The target was a CENP-V/GFA domain-containing protein from Nocardia.

Target sequence: MNGGCLCGNIRFSASGEPDFPHLCSCAHCQRLSGAPVMSWVSFPEEGFVWTGPGGEPTWFETFPQICRGFCAKCGSSVASKGDETGLIGVTITALDDHAGLVPVKQSFAHNAVPWLAPLG

Starting minibinder: SLKEMAEREKKIVREAVEELSRPRDPGEFEDALQALLVRKYKIPADDDAAHMRILNRAQKAWRARLRALAQ

Co-folded model of the target and the binder:
């Protein structure tokens, strides 16, 4: 599967199987995106490559050794990674074709804003 | 320190992934993990920051373990 940021500077290719499409309304997801919820899916790091002219996204460390990746040219949130996990997360809507990636859970649903119903 | 907290939480993740190792869907794993953090590790249910830090790391570790077991 292929995807990237809004402007095309950050692109990726993932050859492994997508794993755990979900929503998250934790405080970090809300502040980092400006949206009431973010969507995520993970891929094996094996077979995942950055393919765009900008190489890897800019990484911001939200917890020690847990990072969120964004495009420094257009601001798109695209990725999440941590050490020792073997998986890399991407935002579902960063994928060119995400029709089959239906969220199965909303993490931290109790943090969801009252004006948008959580999944479920 | 943040470094010491991260190392303690990595230890919790390793123990929790081992204890919750039977195949379950990722949603059930999240619920089971948060209950375990309260029951065993005494991390209050309303400590969202601690639950968020541990869950972020544990979900990926647990799914990687499941994929390895399916080989």
């Amino acid at each position: 599967m292929n995807g990237g940021c809004l402007c095309g500077n950050i692109r990726f290719s993932a050859s492994g199987e997508p794993d755990f499409p979900h929503l998250c309304s934790c405080a970090h997801c809300q502040r980092l995106s400006g949206a009431p919820v973010m969507s995520w899916v993970s891929f094996p790091e094996e077979g995942f490559v950055w393919t765009g002219p900008g190489g890897e996204p800019t990484w911001f460390e939200t917890f020690p050794q847990i990072c969120r990746g964004f495009c420094a040219k257009c601001g798109s949130s695209v990725a999440s990674k941590g050490d020792e996990t073997g998986l890399i997360g991407v935002t579902i809507t960063a994928l060119d074709d995400h029709a089959g990636l239906v969220p199965v859970k909303q993490s931290f649903a109790h943090n969801a804003v009252p004006w948008l119903a959580p999944l479920g | 320190s943040l470094k010491e907290m991260a190392e303690r939480e990595k230890k919790i993740v390793r123990e929790a992934v081992e204890e919750l190792s039977r195949p379950r869907d990722p949603g059930e794993f999240e619920d089971a993990l948060q209950a375990l953090l309260v029951r065993k590790y005494k991390i209050p249910a309303d400590d969202d920051a601690a639950h968020m830090r541990i869950l972020n790391r544990a979900q990926k570790a647990w799914r990687a373990r499941l994929r390895a077991l399916a080989q």

All structures and binding outcomes here were model predictions, and experiments might show something different.

The first candidate, R57K/R63G, had a negative predicted binding outlook relative to the starting design. In binder helix 3 it exchanged one positive side chain for another and removed a second. Glycine may have weakened the helix, but neither design could be placed reliably on the target, so no contacts explained the result.

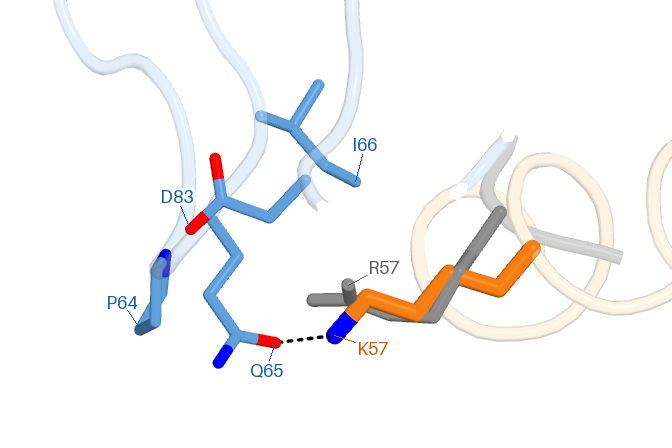
R57K near target P64, Q65, I66 and D83, with the old side chain gray, the new one orange and target residues blue. Dashes in these pictures mark polar contacts in a single prediction; the text follows the consensus of the predictions, so the two can differ.

The binder with Q59N/R63E was a weaker predicted hit than the running best, still the starting design. These helix 3 mutations shortened an amide side chain and reversed a charge. The binding mode remained uncertain, leaving the cause unclear.

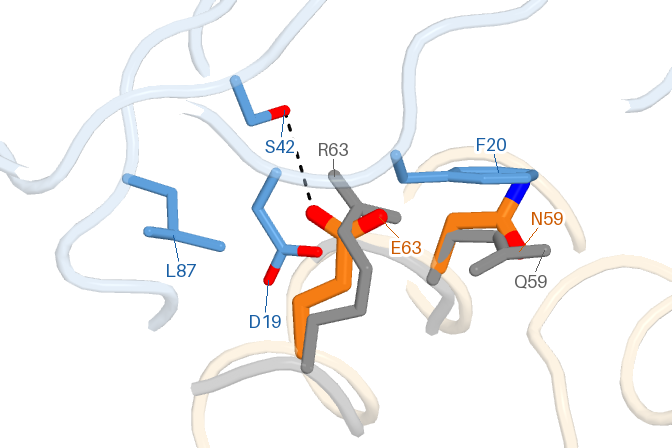
Q59N/R63E near target D19, F20, S42 and L87.

Introduced into the starting binder, N56H/Q59M was a neutral change for predicted binding. Helix 3 now had identifiable contacts: H56 rested against target I66, and M59 grazed target F20. Reaching these hydrophobic residues brought no clear benefit, and neither mutation was kept.

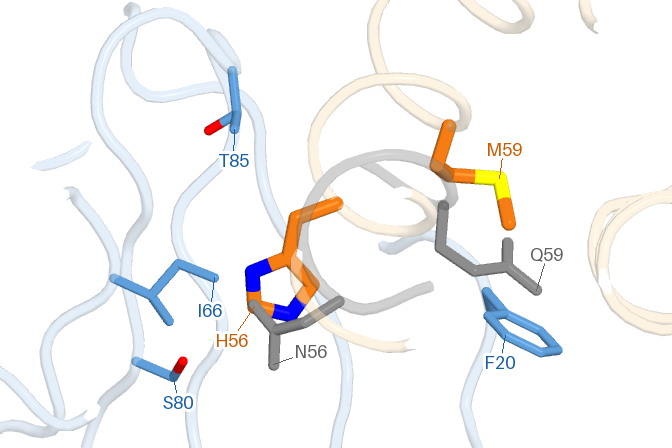
N56H/Q59M with target F20, I66, S80 and T85.

For Q34F/R63G, the computed binding outlook was negative. The candidate added an aromatic ring to helix 2 and a glycine to helix 3, and found no dependable placement. All three candidates that replaced binder R63 had fared worse, hinting that the arginine mattered, although each carried a second mutation.

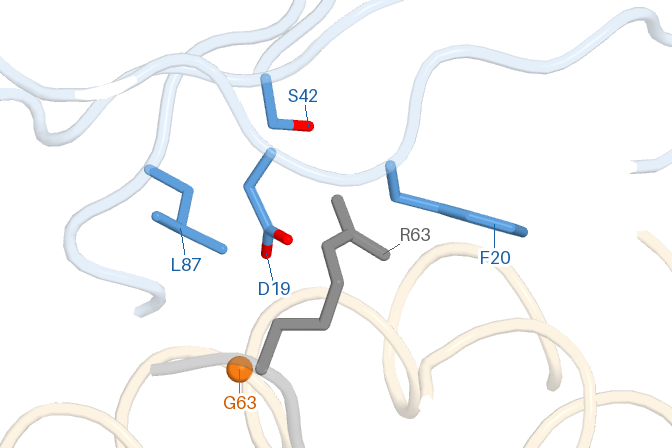
R63G near target D19, F20, S42 and L87.

With Q59R alone, the binder was modelled as a hit comparable to the running best. The new helix 3 arginine lay against target F20, where the starting glutamine had no assignable contact. Arginine can pair well with an aromatic ring, but that was not enough here, and the starting design stayed.

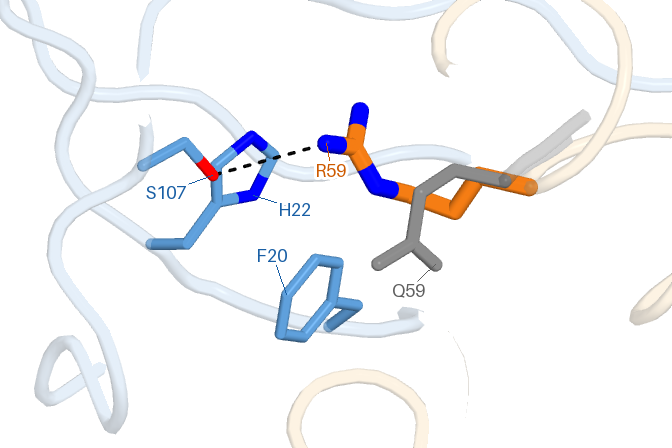
Q59R with target F20, H22 and S107.

Q34M/R53I was also neutral for predicted binding and was set aside. In a complex that could now be interpreted, M34 on helix 2 brushed target F108 and I53 on helix 3 packed against target F63. Both pairings were chemically reasonable, yet together they gave no clear advantage.

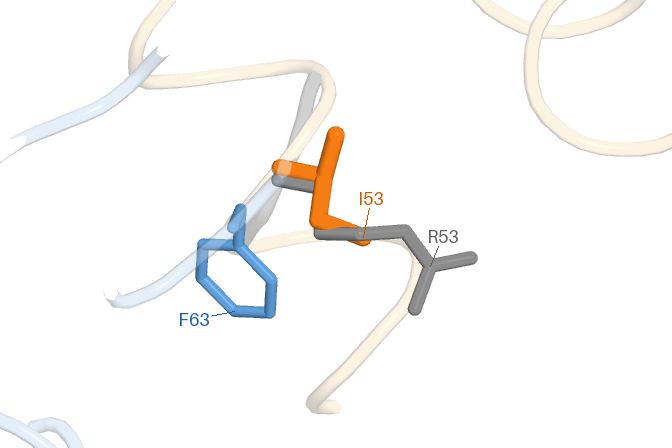
R53I beside target F63.

The predicted outlook for H51S was unfavorable. This helix 3 mutation replaced an imidazole ring with a small hydroxyl side chain. Lost packing surface or a less stable helix could have been responsible, but neither version docked clearly enough to tell.

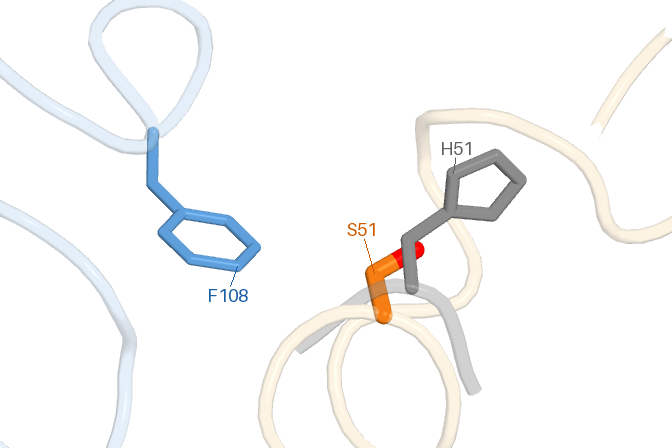
H51S beside target F108.

The binder with R53A/A61V was a stronger predicted hit than the running best, and both mutations were carried forward. Helix 3 took up a defined position, with A53 against target F63 and V61 against target T85. Removing a long, charged side chain may have let the helix approach the ring, while valine offered more nonpolar surface two turns along. Isoleucine at 53 had also reached target F63 without a gain, so alanine's small size, the valine or both could have mattered.

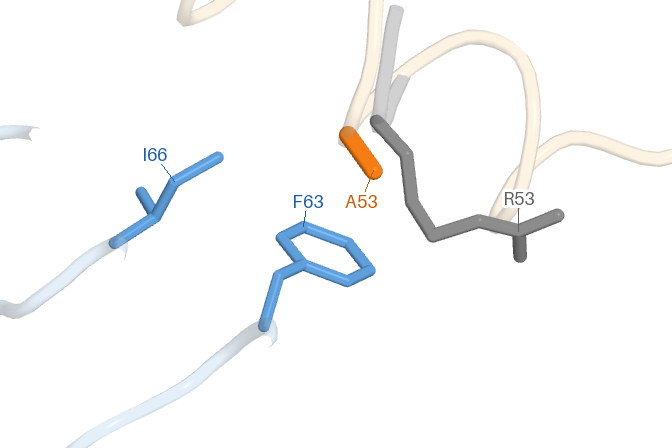
R53A with target F63 and I66.

Added to this binder, A6V/N56D was an improvement in predicted binding and became the running best. On helix 1, A6 had touched target P64 and Q65, whereas V6 contacted only the proline. On helix 3, N56 had skimmed target I66 and S80, and D56 kept just the light contact with S80. Elsewhere, binder A64 gained packing with target L87 and binder R57 lost it with target I66. These shifts did not readily explain the gain.

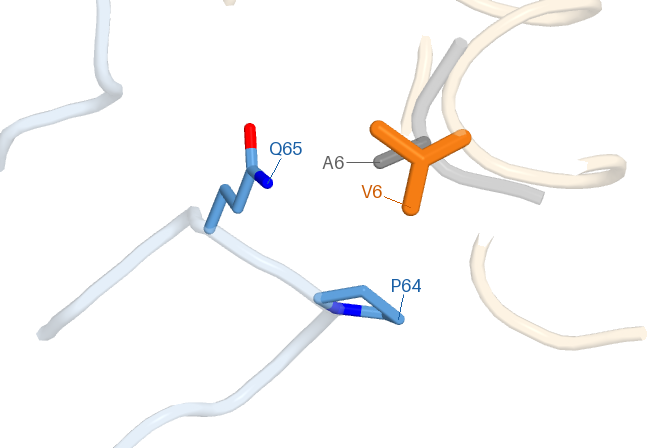
A6V with target P64 and Q65.

L2F/E30L had a negative computed binding outlook. F2 on helix 1 sat against target P64 much as leucine had. On helix 2, E30 had packed against target K105 and S107 and hydrogen-bonded to the serine, while L30 only packed against target F20 and K105. Binder A64 also left target L87. Losing the carboxylate beside a lysine and a hydroxyl was the likelier cost, though the mutations were not separated.

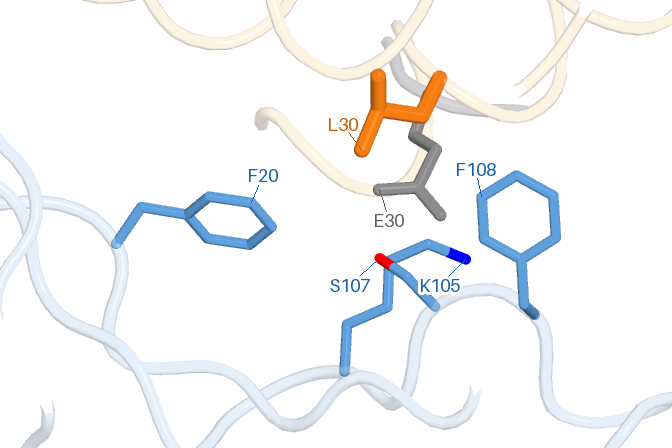
E30L with target F20, K105, S107 and F108.

The D31E/M52N candidate was modelled as a weaker hit than the running best. D31 on helix 2 had formed a salt bridge with target K105, which the longer E31 hardly touched. M52 on helix 3 had nestled among target C26, H28, F63 and F108, and N52 lost H28 while putting a polar amide in largely nonpolar surroundings. Either change could have hurt. A new hydrogen bond from binder E30 to the target F108 backbone and renewed packing of binder R57 with target I66 did not compensate.

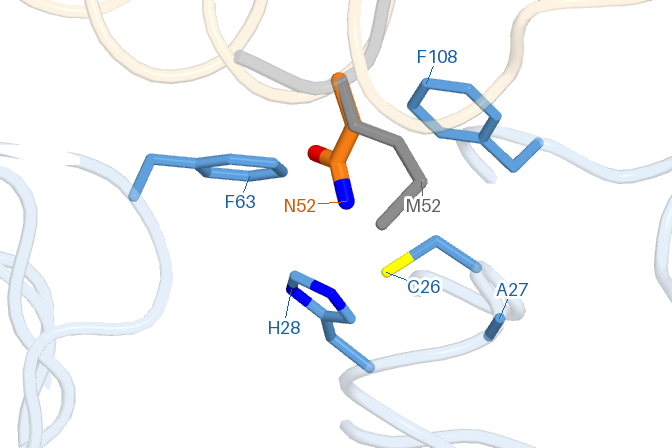
M52N with target C26, A27, H28, F63 and F108.

Introducing K10R/Q59R improved predicted binding, and the pair was kept. On helix 1, R10 preserved the lysine's hydrogen bond to target Q65 and salt bridge to target E84, but not its bridge to target D83. R59 lay against target F20, as glutamine had. Binder E30 exchanged its packing with target K105 and S107 for packing with F20 and a salt bridge to K105. Binder D48 reached target H110, while binder A64 lost target L87. The benefit may have come from this wider adjustment. Q59R alone had been neutral, but in a different background, so neither arginine could take sole credit.

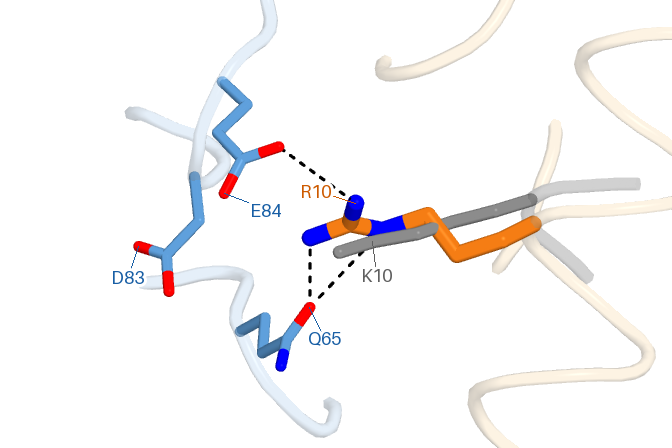
K10R with target Q65, D83 and E84.

The predicted binding outlook for E9D was neutral, and E9 stayed. Neither acid at this helix 1 position held a consistent target contact, which plausibly explained the tolerance. Elsewhere, binder D48 met target F108, binder R67 hydrogen-bonded to the target E17 backbone, and binder M5 left target P64.

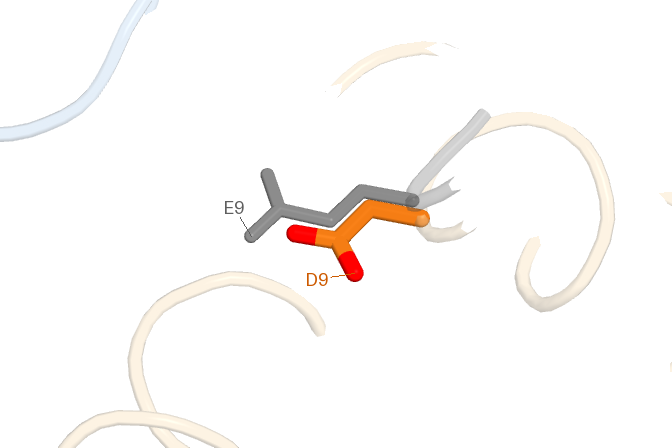
E9D on the binder, with no target residue close enough to draw.

The binder with R10L/R59Q was a far weaker predicted hit than the running best. L10 gave up the hydrogen bond to target Q65 and the salt bridge to target E84, merely grazing Q65, while the restored Q59 still contacted target F20. Binder E30 lost its bridge to target K105, and binder K60 its hydrogen bond to the target S80 backbone. Leucine's inability to make polar bonds probably contributed, alongside any cost of the reversion.

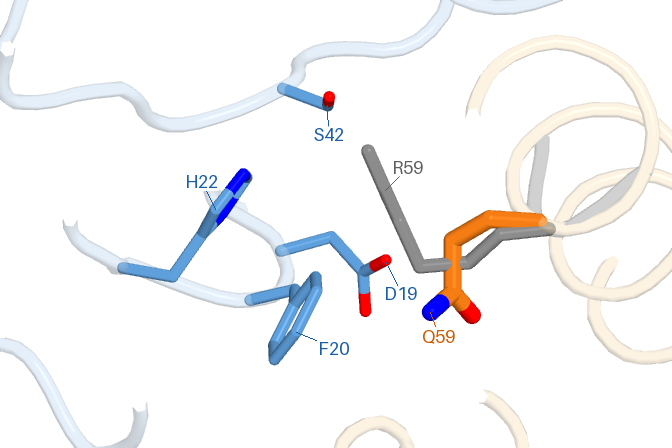
R59Q with target D19, F20, H22 and S42.

R10I/E30D was a large setback for computed binding. I10 lost both of the arginine's polar interactions and only skimmed target Q65. D30 packed against target F20 and K105 but no longer bridged to the lysine or hydrogen-bonded to target S107, suggesting that one methylene less put its charge out of position. With two polar sites disrupted together, the cost could not be apportioned.

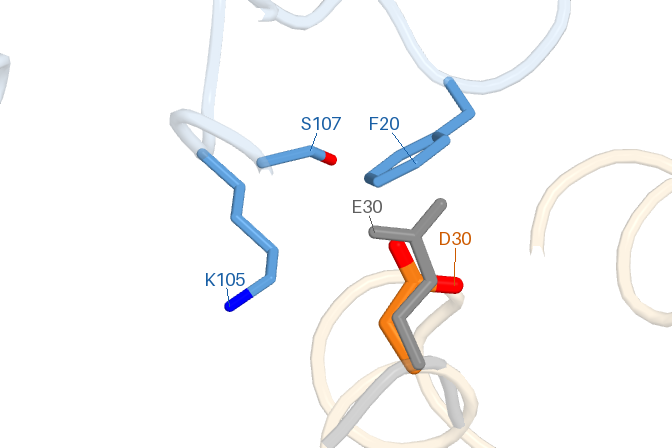
E30D with target F20, K105 and S107.

Q34S had a neutral predicted outlook and was not retained. The helix 2 glutamine had made only glancing contact with target F108, and serine made no lasting contact, while binder R63 picked up target L87. Position 34 appeared to contribute little.

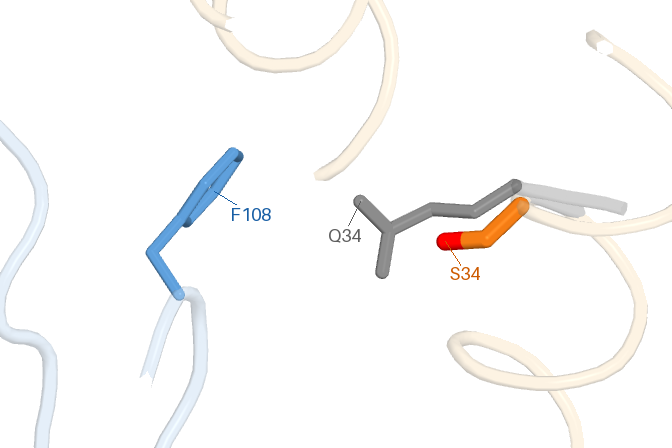
Q34S beside target F108.

With R10M/D31E, the binder was a weaker modelled hit than the running best. M10 lost the bonds to target Q65 and E84 and found no stable partner. E31 lay against target K105 without the salt bridge that aspartate had made. This agreed with earlier hints that position 10 needed a positive, hydrogen-bonding tip and position 31 the shorter acid, though neither was isolated.

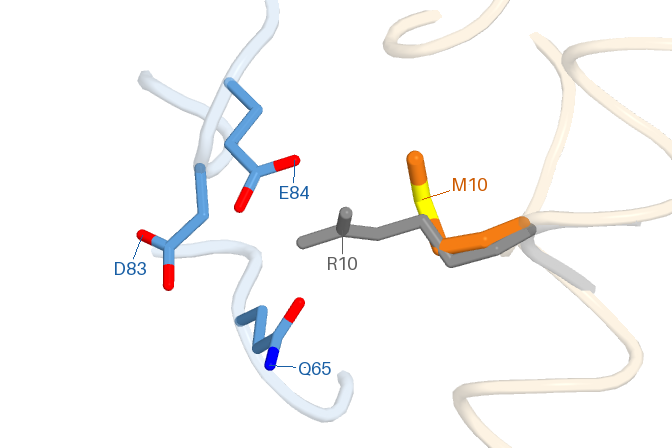
R10M with target Q65, D83 and E84.

Introduced into the running best, P26Y/R59T was a large setback for predicted binding. On helix 2, Y26 kept proline's contact with target F20 and added packing and a hydrogen bond with target D19. T59 also stayed against target F20. However, binder D48 lost target H110, and binder K60 lost its bond to the target S80 backbone. The bulky tyrosine may have displaced the binder, or the β-branched threonine may have suited helix 3 poorly.

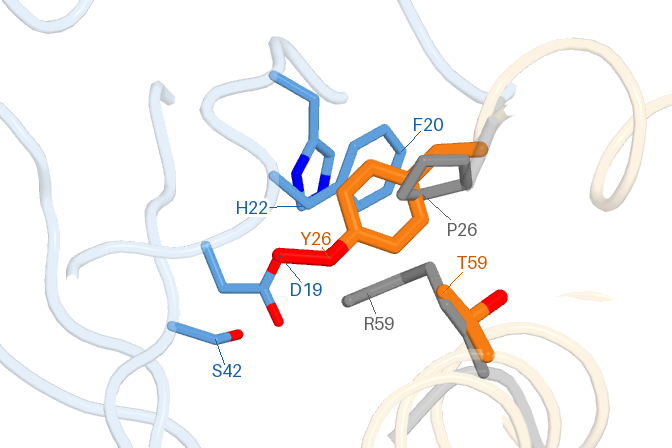
P26Y/R59T with target D19, F20, H22 and S42.

The predicted binding outlook for V13T was positive, and the mutation was kept. Neither valine nor threonine at this helix 1 position held a target contact, so the effect was presumably indirect. Contacts gathered around target Q65: binder V6 moved to it from target P64, binder E9 gained a hydrogen bond to it, and binder R10 added packing, although binder R57 lost a bond to its backbone. A polar side chain of similar size may have subtly changed how helix 1 sat.

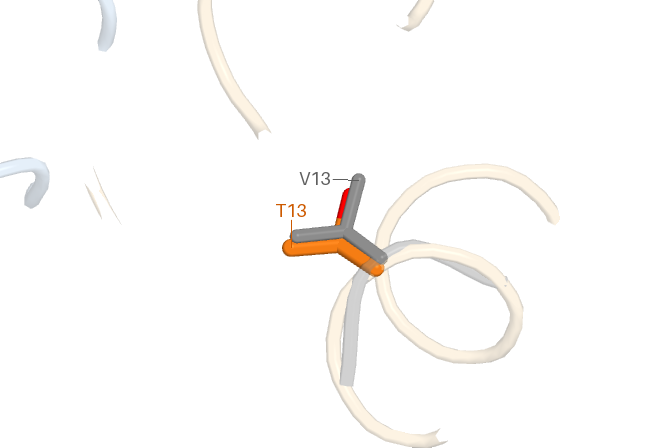
V13T on the binder, with no target residue close enough to draw.

That candidate was the best overall. It carried A6V/K10R/V13T/R53A/N56D/Q59R/A61V, had a confidently modelled interface, and was predicted to be a far better binder than the start.

Final minibinder: SLKEMVERERKITREAVEELSRPRDPGEFEDALQALLVRKYKIPADDDAAHMAILDRARKVWRARLRALAQ

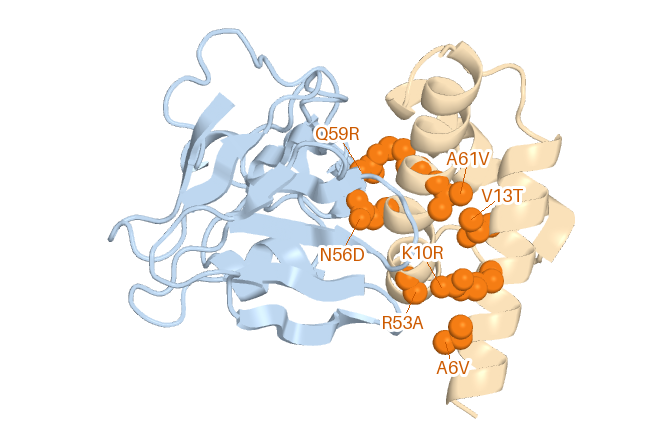
The final complex, with the target pale blue, the binder pale orange and side chains that differ from the start as orange spheres.

The predictions favored a binder that laid helix 3 across the target's nonpolar residues. Binder M52 supplied a long hydrophobic side chain among target C26, H28, F63 and F108, with binder D48, H51 and L55 also meeting F108. A small A53 against target F63 and a nonpolar V61 against target T85 were favored as a pair, while binder P26 and R59 covered target F20.

Around this packing, the predictions favored charged side chains of particular lengths: arginine at binder position 10 for target Q65 and E84, glutamate at 30 for target K105 and S107, and aspartate at 31 for target K105. Binder R57 and K60 hydrogen-bonded to the target backbone at D83 and S80, binder D48 bonded to target H110, and binder R63 bridged to target D19.

Disfavored candidates carried hydrophobic residues at binder position 10, leucine or aspartate at 30, glutamate at 31, serine at 51, asparagine at 52, replacements of R63, or P26Y/R59T. Only H51S was tested alone, so the other cautions rested on paired mutations. At the polar sites, the predictions favored matching both charge and reach, since even a swap between aspartate and glutamate could cost a salt bridge.